Client: The target is a DNA-binding MarR family transcriptional regulator from Micrococcales.

Target sequence: MTNAREMDDRENAVWRGFVSATQQLVSSLDKQLVQDAQLSGPEHAVLTALAEHAEQSDTLVRARDLGLSLGWDRSRLSHLLKRMEARGLLERTSCPSDARGLDVQITAAGLEAVQQASSGYAEFVRTHFFDVLTPQEQDALASVSRKIKSTLEPQCDSEAGAA

Starting binder: QREFDRFFRIALRLLRRSSRAFRKALKRADSRGERREIRREARNAFRQFILLLRSAGKDPKEFEDIQKDFFKNN

A model of the two together, with the target as the first chain:
């Protein structure tokens, strides 16, 4: 009978390798984004999502929907949006259909920051992710990403991340 | 270079959205001072988009035409 709480040496190595590679990739990308556009990774993610929405739709983005799409809790997103608004990268306005809700729109300055980051971002992802992976590995990662995310729900900040 | 075409398209859509939002705000405004403030905010927003295009080496004429139309039809 297997003890479901224990991982063997191979499973531990796979897990630690995945965690450390992801952390290093994100940390290195953050440095690239700061260097190229004075954006943190989270700021870049928000602005990219807003720019993509603006490309496809004339509607504004609800802050709640933005948080859900990014997988972030409401409190974290709210604090980040406030700081980004103070920097002039985006604007928040009261939602007409719900006075307690907020709509978010990227500004000209926010769009410029995304544009300034775009070539360095693409080169980084090409160099450190796609160029080191086979097409089979890329397909496997897409599958793995879907499977892992399906077991996790976007959560409020009150839920502790327990290992 | 192809990134500039996507960038230009997004900026134009954002400017048009802003123009509509400012028109709605002007319709709701109850005083001359409030309308003046909204017009000042609009002027600044249009100027920021136009400067953005010029700094990227793009012809801002379409944006300037939208600006002219906005202030002509307050």
């Amino acid at each position: 009978m297997t003890n479901a709480r224990e991982m063997d040496d191979r499973e531990n190595a796979v897990w630690r390798g995945f965690v450390s590679a992801t952390q290093q990739l994100v940390s290195s990308l953050d440095k690239q984004l700061v260097q190229d556009a004075q954006l943190s990774g989270p700021e870049h993610a928000v602005l990219t999502a807003l720019a993509e929405h603006a490309e496809q739709s004339d509607t504004l983005v609800r802050a709640r929907d933005l948080g859900l799409s990014l997988g972030w809790d409401r409190s974290r997103l709210s604090h980040l949006l406030k700081r980004m608004e103070a920097r002039g990268l985006l604007e928040r306005t009261s939602c007409p259909s719900d006075a307690r809700g907020l709509d978010v729109q990227i500004t000209a300055a926010g769009l410029e920051a995304v544009q300034q980051a775009s070539s360095g971002y693409a080169e980084f992802v090409r160099t450190h992710f796609f160029d080191v992976l086979t097409p089979q590995e890329q397909d496997a990662l897409a599958s793995v990403s879907r499977k892992i995310k399906s077991t996790l729900e976007p959560q409020c900040d009150s839920e502790a991340g327990a290992a | 270079q192809r990134e500039f075409d996507r960038f230009f398209r997004i900026a134009l859509r954002l400017l048009r959205r802003s123009s509509r939002a400012f028109r709605k705000a002007l319709k709701r405004a109850d005083s001359r001072g409030e309308r003046r403030e909204i017009r000042r905010e609009a002027r600044n927003a249009f100027r920021q988009f136009i400067l953005l295009l010029r700094s990227a080496g793009k012809d801002p004429k379409e944006f300037e035409d939208i600006q002219k139309d906005f202030f002509k039809n307050n």

Consultant: All structures and binding outcomes here are computed predictions rather than measurements.

Client: What does Ser18Arg do in the binder's first helix?

Consultant: It is predicted to be helpful. Ser18 only grazes the target's Gln105, whereas the longer, positively charged arginine forms a salt bridge with the target's Glu91. That probably outweighs some lost packing between binder Arg13 and target Ala54. This mutant becomes the reference, the best design so far, on which subsequent mutants are built.

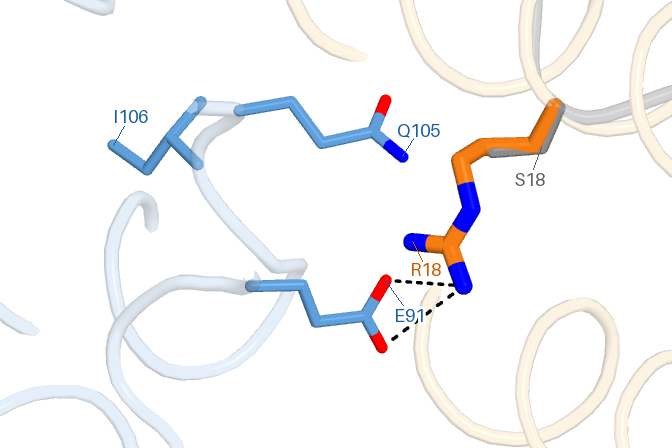
Ser18Arg near target Glu91, Gln105 and Ile106, with the old side chain gray, the new one orange and target residues blue. Throughout, dashed lines are the polar contacts of just the one model drawn; some don't hold up in repeat predictions, and the text doesn't count them.

Client: What about Arg13Glu, in the same helix?

Consultant: It comes out far behind in the prediction, and the reference stands. Arg13 hydrogen-bonds to the backbone of target Ala54, rests against Glu55 and Ser57, and pairs with Asp58. The mutant cannot be placed reliably on the target, plausibly because glutamate brings negative charge to an already acidic patch.

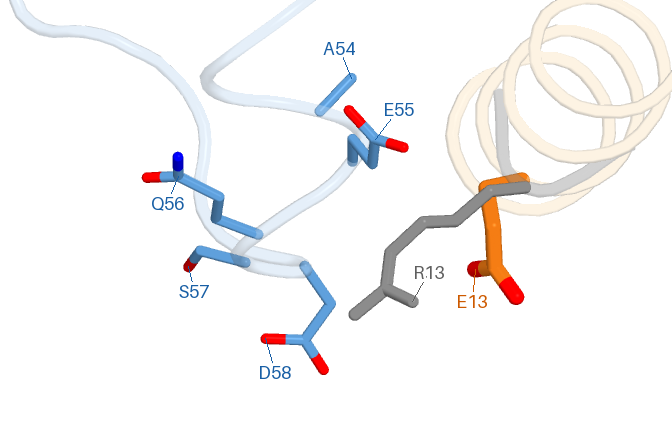
Arg13Glu beside target residues Ala54 through Asp58.

Client: And Glu3Gln, near the binder's N-terminus?

Consultant: It is predicted to be harmless, with no real gain, so it is not adopted. Glu3 brushes the target's Ser118, and glutamine just as lightly touches Gln115, Ser118 and Ser119. The charge seems to matter little at this edge.

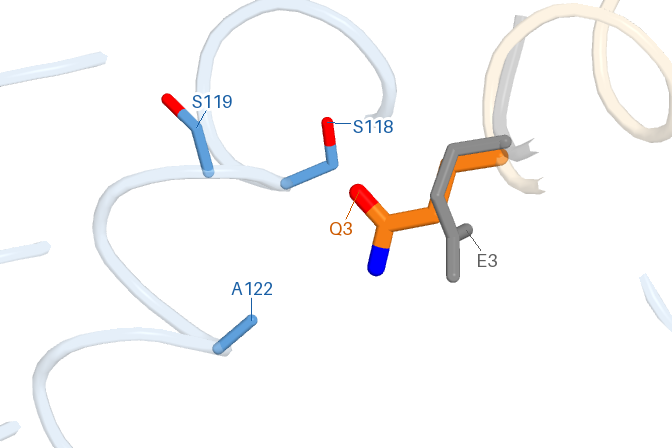
Glu3Gln with target Ser118, Ser119 and Ala122.

Client: How does Ile10Phe + Arg18Tyr + Ser55Ala + Ala56Phe fare?

Consultant: It is expected to be a much weaker binder and is dropped. In the reference, Ile10 lies against target Glu55 and Leu111, and Arg18 pairs with Glu91. On the binder's second helix, Ser55 and Ala56 skim target Glu112 and Gln115. No dependable complex emerges for the mutant. Crowding by the new rings or loss of the salt bridge could be responsible, but the effects cannot be separated.

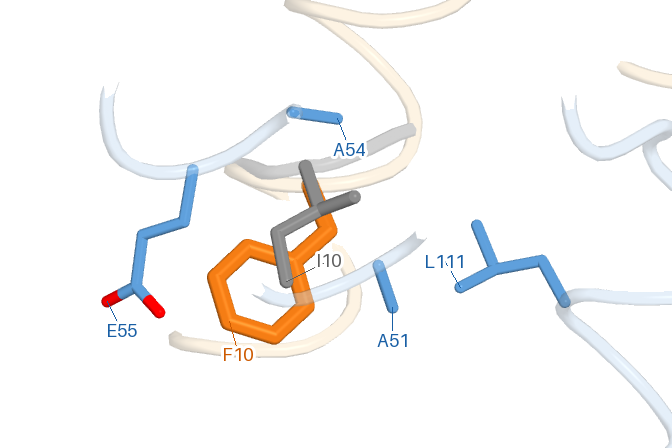
Ile10Phe with target Ala51, Ala54, Glu55 and Leu111.

Client: What happens with Phe4Tyr + Arg6Tyr + Arg9Lys + Arg13Glu?

Consultant: The prediction ranks it far worse, so none of these is kept. Binder Phe4 hardly meets target Gln115, but Arg6 and Arg9 form salt bridges with target Glu55, and Arg13 with Asp58. The mutant's placement is uncertain. Since Arg13Glu alone has a similar effect, this says little about the other mutations.

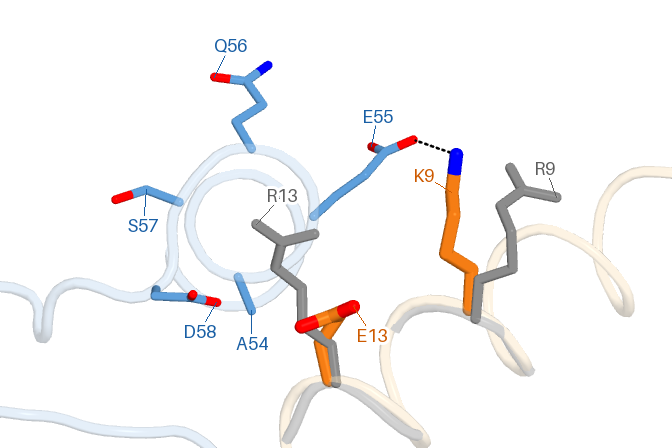
Arg13Glu and Arg9Lys near target Ala54 through Asp58.

Client: What about Ala21Gln + Gln48Asp?

Consultant: This pair comes out far ahead in the prediction and becomes the reference. Ala21, on the first helix, has no lasting target contact, while glutamine's longer amide side chain hydrogen-bonds to target Gln105. Binder position 48, on the second helix, only grazes target Ala108 either way, and binder Arg13 stops leaning on Glu55. The hydrogen bond is the visible gain, though neither mutation is tested alone.

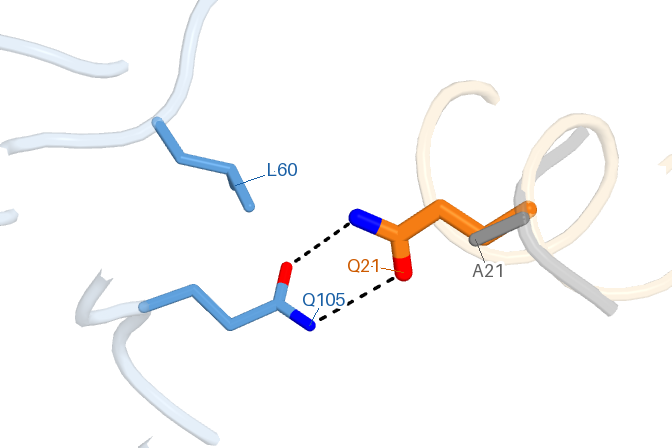
Ala21Gln with target Leu60 and Gln105.

Client: How does Phe7His do?

Consultant: It is expected to hurt, so phenylalanine stays. On the first helix, Phe7 covers the target's Leu111 and Gln115. Histidine keeps Gln115 but loses Leu111, although binder Ile10 picks up target Ala51. A smaller, more polar ring is probably a poorer partner for a hydrophobic leucine.

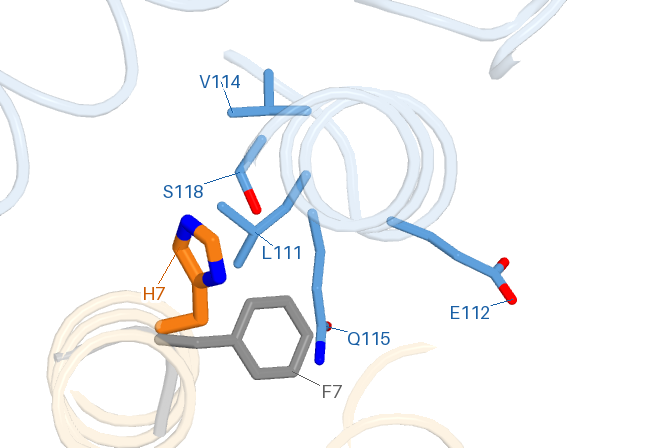
Phe7His with target Leu111, Glu112, Val114, Gln115 and Ser118.

Client: And Arg6Ser + Arg13Met?

Consultant: Together they are predicted to be very harmful, and the reference holds. Ser6 hydrogen-bonds to target Glu55 but lacks Arg6's packing and salt bridge there. Met13 lies against target Ala54 and Glu55, giving up the backbone hydrogen bond and the Asp58 salt bridge. Binder Ile10 gains contact with Ala51, but losing both positive charges beside this acidic patch may cost far more.

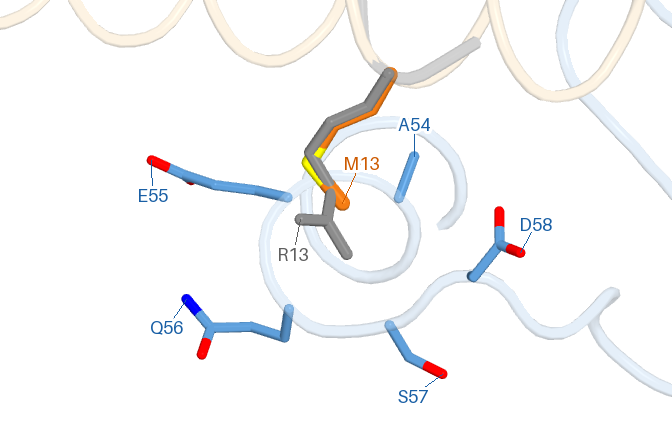
Arg13Met beside target Ala54 through Asp58.

Client: What of Arg6His + Ile10Gln + Leu14Ile + Phe49His?

Consultant: This mutant falls far behind in the prediction and is set aside. It alters Arg6's pairing with target Glu55 along with much of the hydrophobic contact: Ile10 with Glu55 and Leu111, Leu14 with Ala54 and Ile106, and the second helix's Phe49 with Ala108. With no trustworthy bound arrangement, no single mutation can be blamed.

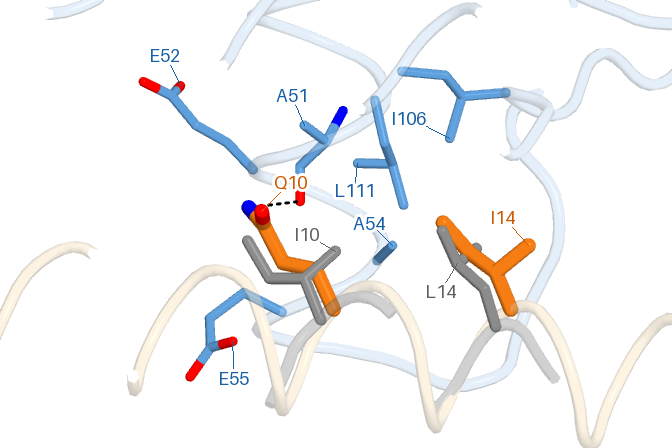
Ile10Gln and Leu14Ile with target Ala51, Glu52, Ala54, Glu55, Ile106 and Leu111.

Client: What does Leu14Phe do by itself?

Consultant: It is expected to hurt badly, so it is not kept. Leu14, midway along the first helix, nestles against target Ala54 and Ile106. With phenylalanine, the model finds no convincing fit. Both are hydrophobic, so the likely problem is too little room for a rigid ring.

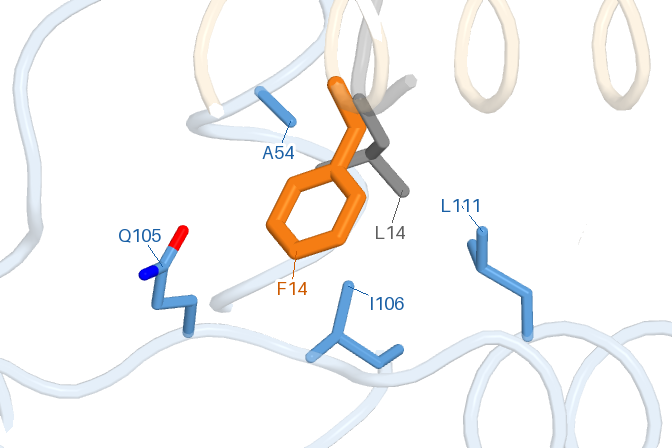
Leu14Phe with target Ala54, Gln105, Ile106 and Leu111.

Client: How about Glu41Lys + Ser55Lys, on the second helix?

Consultant: This is expected to be a stronger binder, and it becomes the reference. Ser55 scarcely reaches target Glu112, while lysine spans the gap to form a salt bridge. Binder position 41 has no stable contact before or after, though its charge reversal may also suit the acidic target surface.

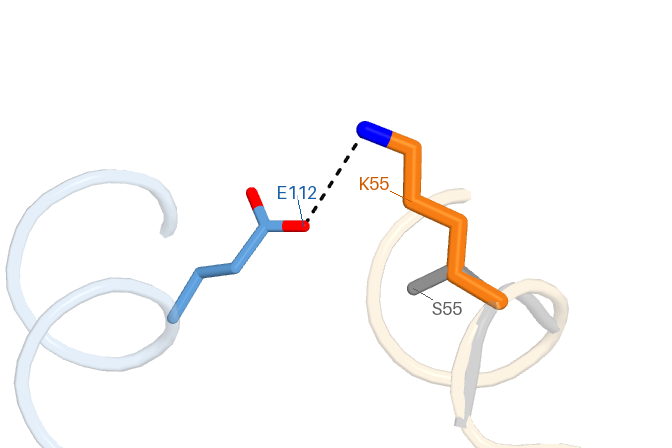
Ser55Lys with target Glu112.

Client: And Arg2Ala + Glu3Gln?

Consultant: The prediction is essentially unchanged, as is the reference. Binder position 2 makes no lasting contact with either side chain. Gln3 turns a light touch on target Ser118 into a hydrogen bond, but such a peripheral bond may add little.

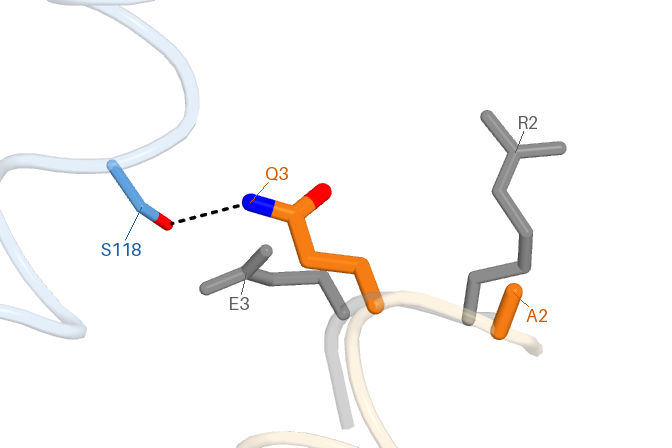
Glu3Gln and Arg2Ala near target Ser118.

Client: What happens with Lys55Leu?

Consultant: It ranks worse in the prediction, so lysine stays. The salt bridge with target Glu112 disappears, leaving leucine in only glancing contact. This suggests that positive charge at binder position 55 contributes something hydrophobic bulk cannot replace.

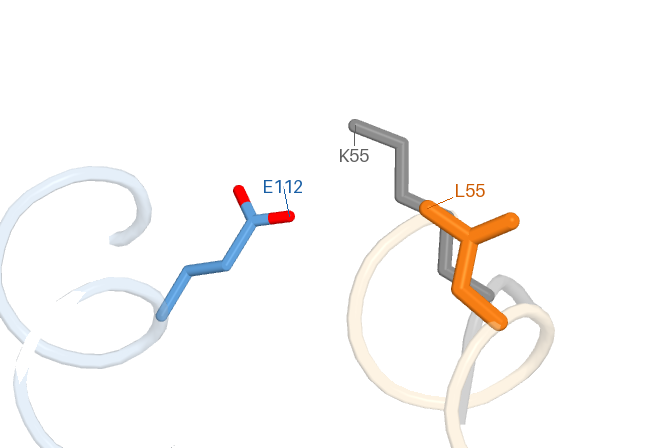
Lys55Leu with target Glu112.

Client: How does Glu3Gln + Leu14Val + Ser19Asp + Ala45Val fare?

Consultant: The set is expected to help and becomes the reference. Gln3 hydrogen-bonds to target Ser118. Val14 sits more loosely than leucine, just brushing target Ala54, Ile106 and Leu111, while binder positions 19 and 45 remain without steady contacts.

Elsewhere, binder Arg13 gains a hydrogen bond to Glu55's backbone, Arg17 gains one to Gln105, and Phe49 meets Leu111 as Ile10 leaves it. The smaller valine may let the helices settle differently, but no mutation can take sole credit.

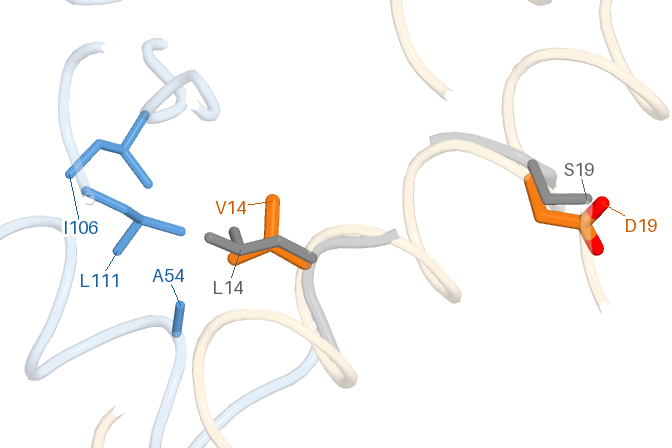
Leu14Val and Ser19Asp near target Ala54, Ile106 and Leu111.

Client: What about Arg13Asp + Arg17Ala?

Consultant: They are predicted to be harmful, and both arginines stay. Asp13 only skims target Ala54, losing the backbone hydrogen bonds, the Glu55 packing and the Asp58 salt bridge. Arg17 rests on target Leu60 and hydrogen-bonds to Gln105 and Thr59's backbone, whereas alanine merely grazes Asp58. Binder Val14 moves closer to Ile106, apparently too little to compensate.

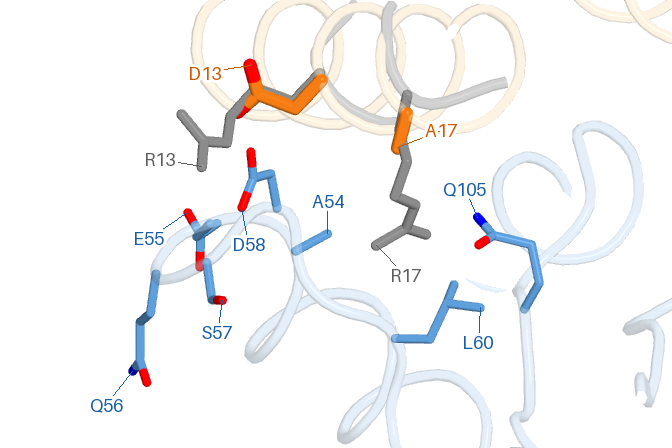
Arg13Asp and Arg17Ala with target Ala54 through Asp58, Leu60 and Gln105.

Client: And Arg9His + Lys55Arg?

Consultant: The pair comes out about level in the prediction and is not adopted. Binder Arg9 has no steady contact in this reference, and histidine only brushes target Glu55. Arg55 preserves the salt bridge with target Glu112, suggesting that either positive side chain serves. Binder Val14 gains packing with Ile106, while Gln3 loses its bond to Ser118.

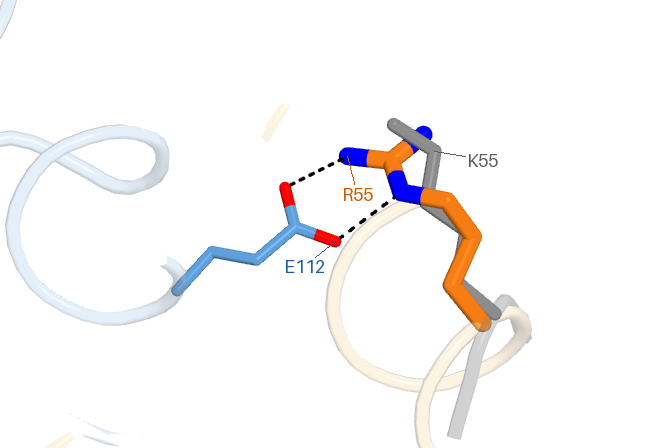
Lys55Arg with target Glu112.

Client: What does Ile10Gln + Arg13Met do?

Consultant: It is predicted to be harmless but no better, so the reference remains. Gln10 keeps isoleucine's contacts with target Ala51 and Glu55 and adds a hydrogen bond to Glu55. Met13 gives up arginine's interactions for a slight touch on Ala54. Binder Arg6 gains a salt bridge with Glu52, Val14 settles against Ile106, and Gln3 loses its Ser118 bond. The gains may offset the losses, so Arg13 appears replaceable in this setting.

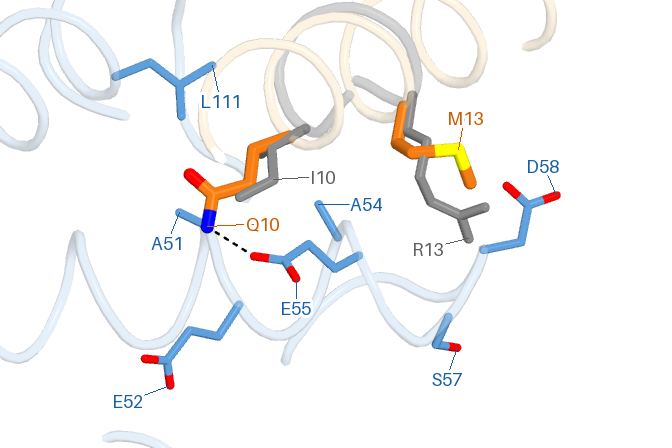
Ile10Gln and Arg13Met with target Ala51, Glu52, Ala54, Glu55, Ser57, Asp58 and Leu111.

Client: Which design is best overall?

Consultant: The one carrying Glu3Gln + Leu14Val + Ser18Arg + Ser19Asp + Ala21Gln + Glu41Lys + Ala45Val + Gln48Asp + Ser55Lys. It is predicted to rank far better than the start, with a confidently modelled interface.

Its sequence is: QRQFDRFFRIALRVLRRRDRQFRKALKRADSRGERREIRRKARNVFRDFILLLRKAGKDPKEFEDIQKDFFKNN

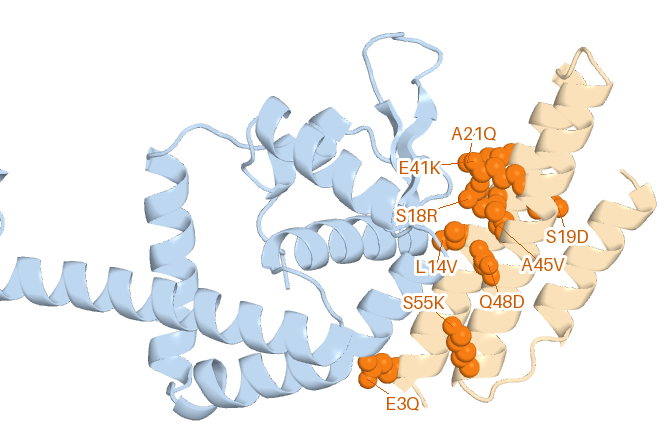
The final complex, with the target pale blue, the binder pale orange and side chains that differ from the start as orange spheres.

Client: So what does this target want from a binder?

Consultant: The predictions favor long, positive side chains facing its acidic residues. Binder Arg6 pairs with target Glu55, Arg13 and Arg20 with Asp58, Arg18 and, in the best design, Lys41 with Glu91, and lysine or arginine at 55 with Glu112. Hydrogen-bonding side chains suit the target's Gln105, supplied by binder Arg17 and Gln21.

They also favor hydrophobic cover for the target's Ala108 and Leu111, from binder Phe49 and Leu52, with Phe7 spanning Leu111 and Gln115. Position 14 suits a modest aliphatic residue such as valine or leucine. Position 10 takes isoleucine, or glutamine alongside Met13, and position 3 seems forgiving.

They argue against an acidic residue at binder position 13, phenylalanine at 14, histidine at 7, leucine at 55, and removing Arg13 together with either Arg6 or Arg17.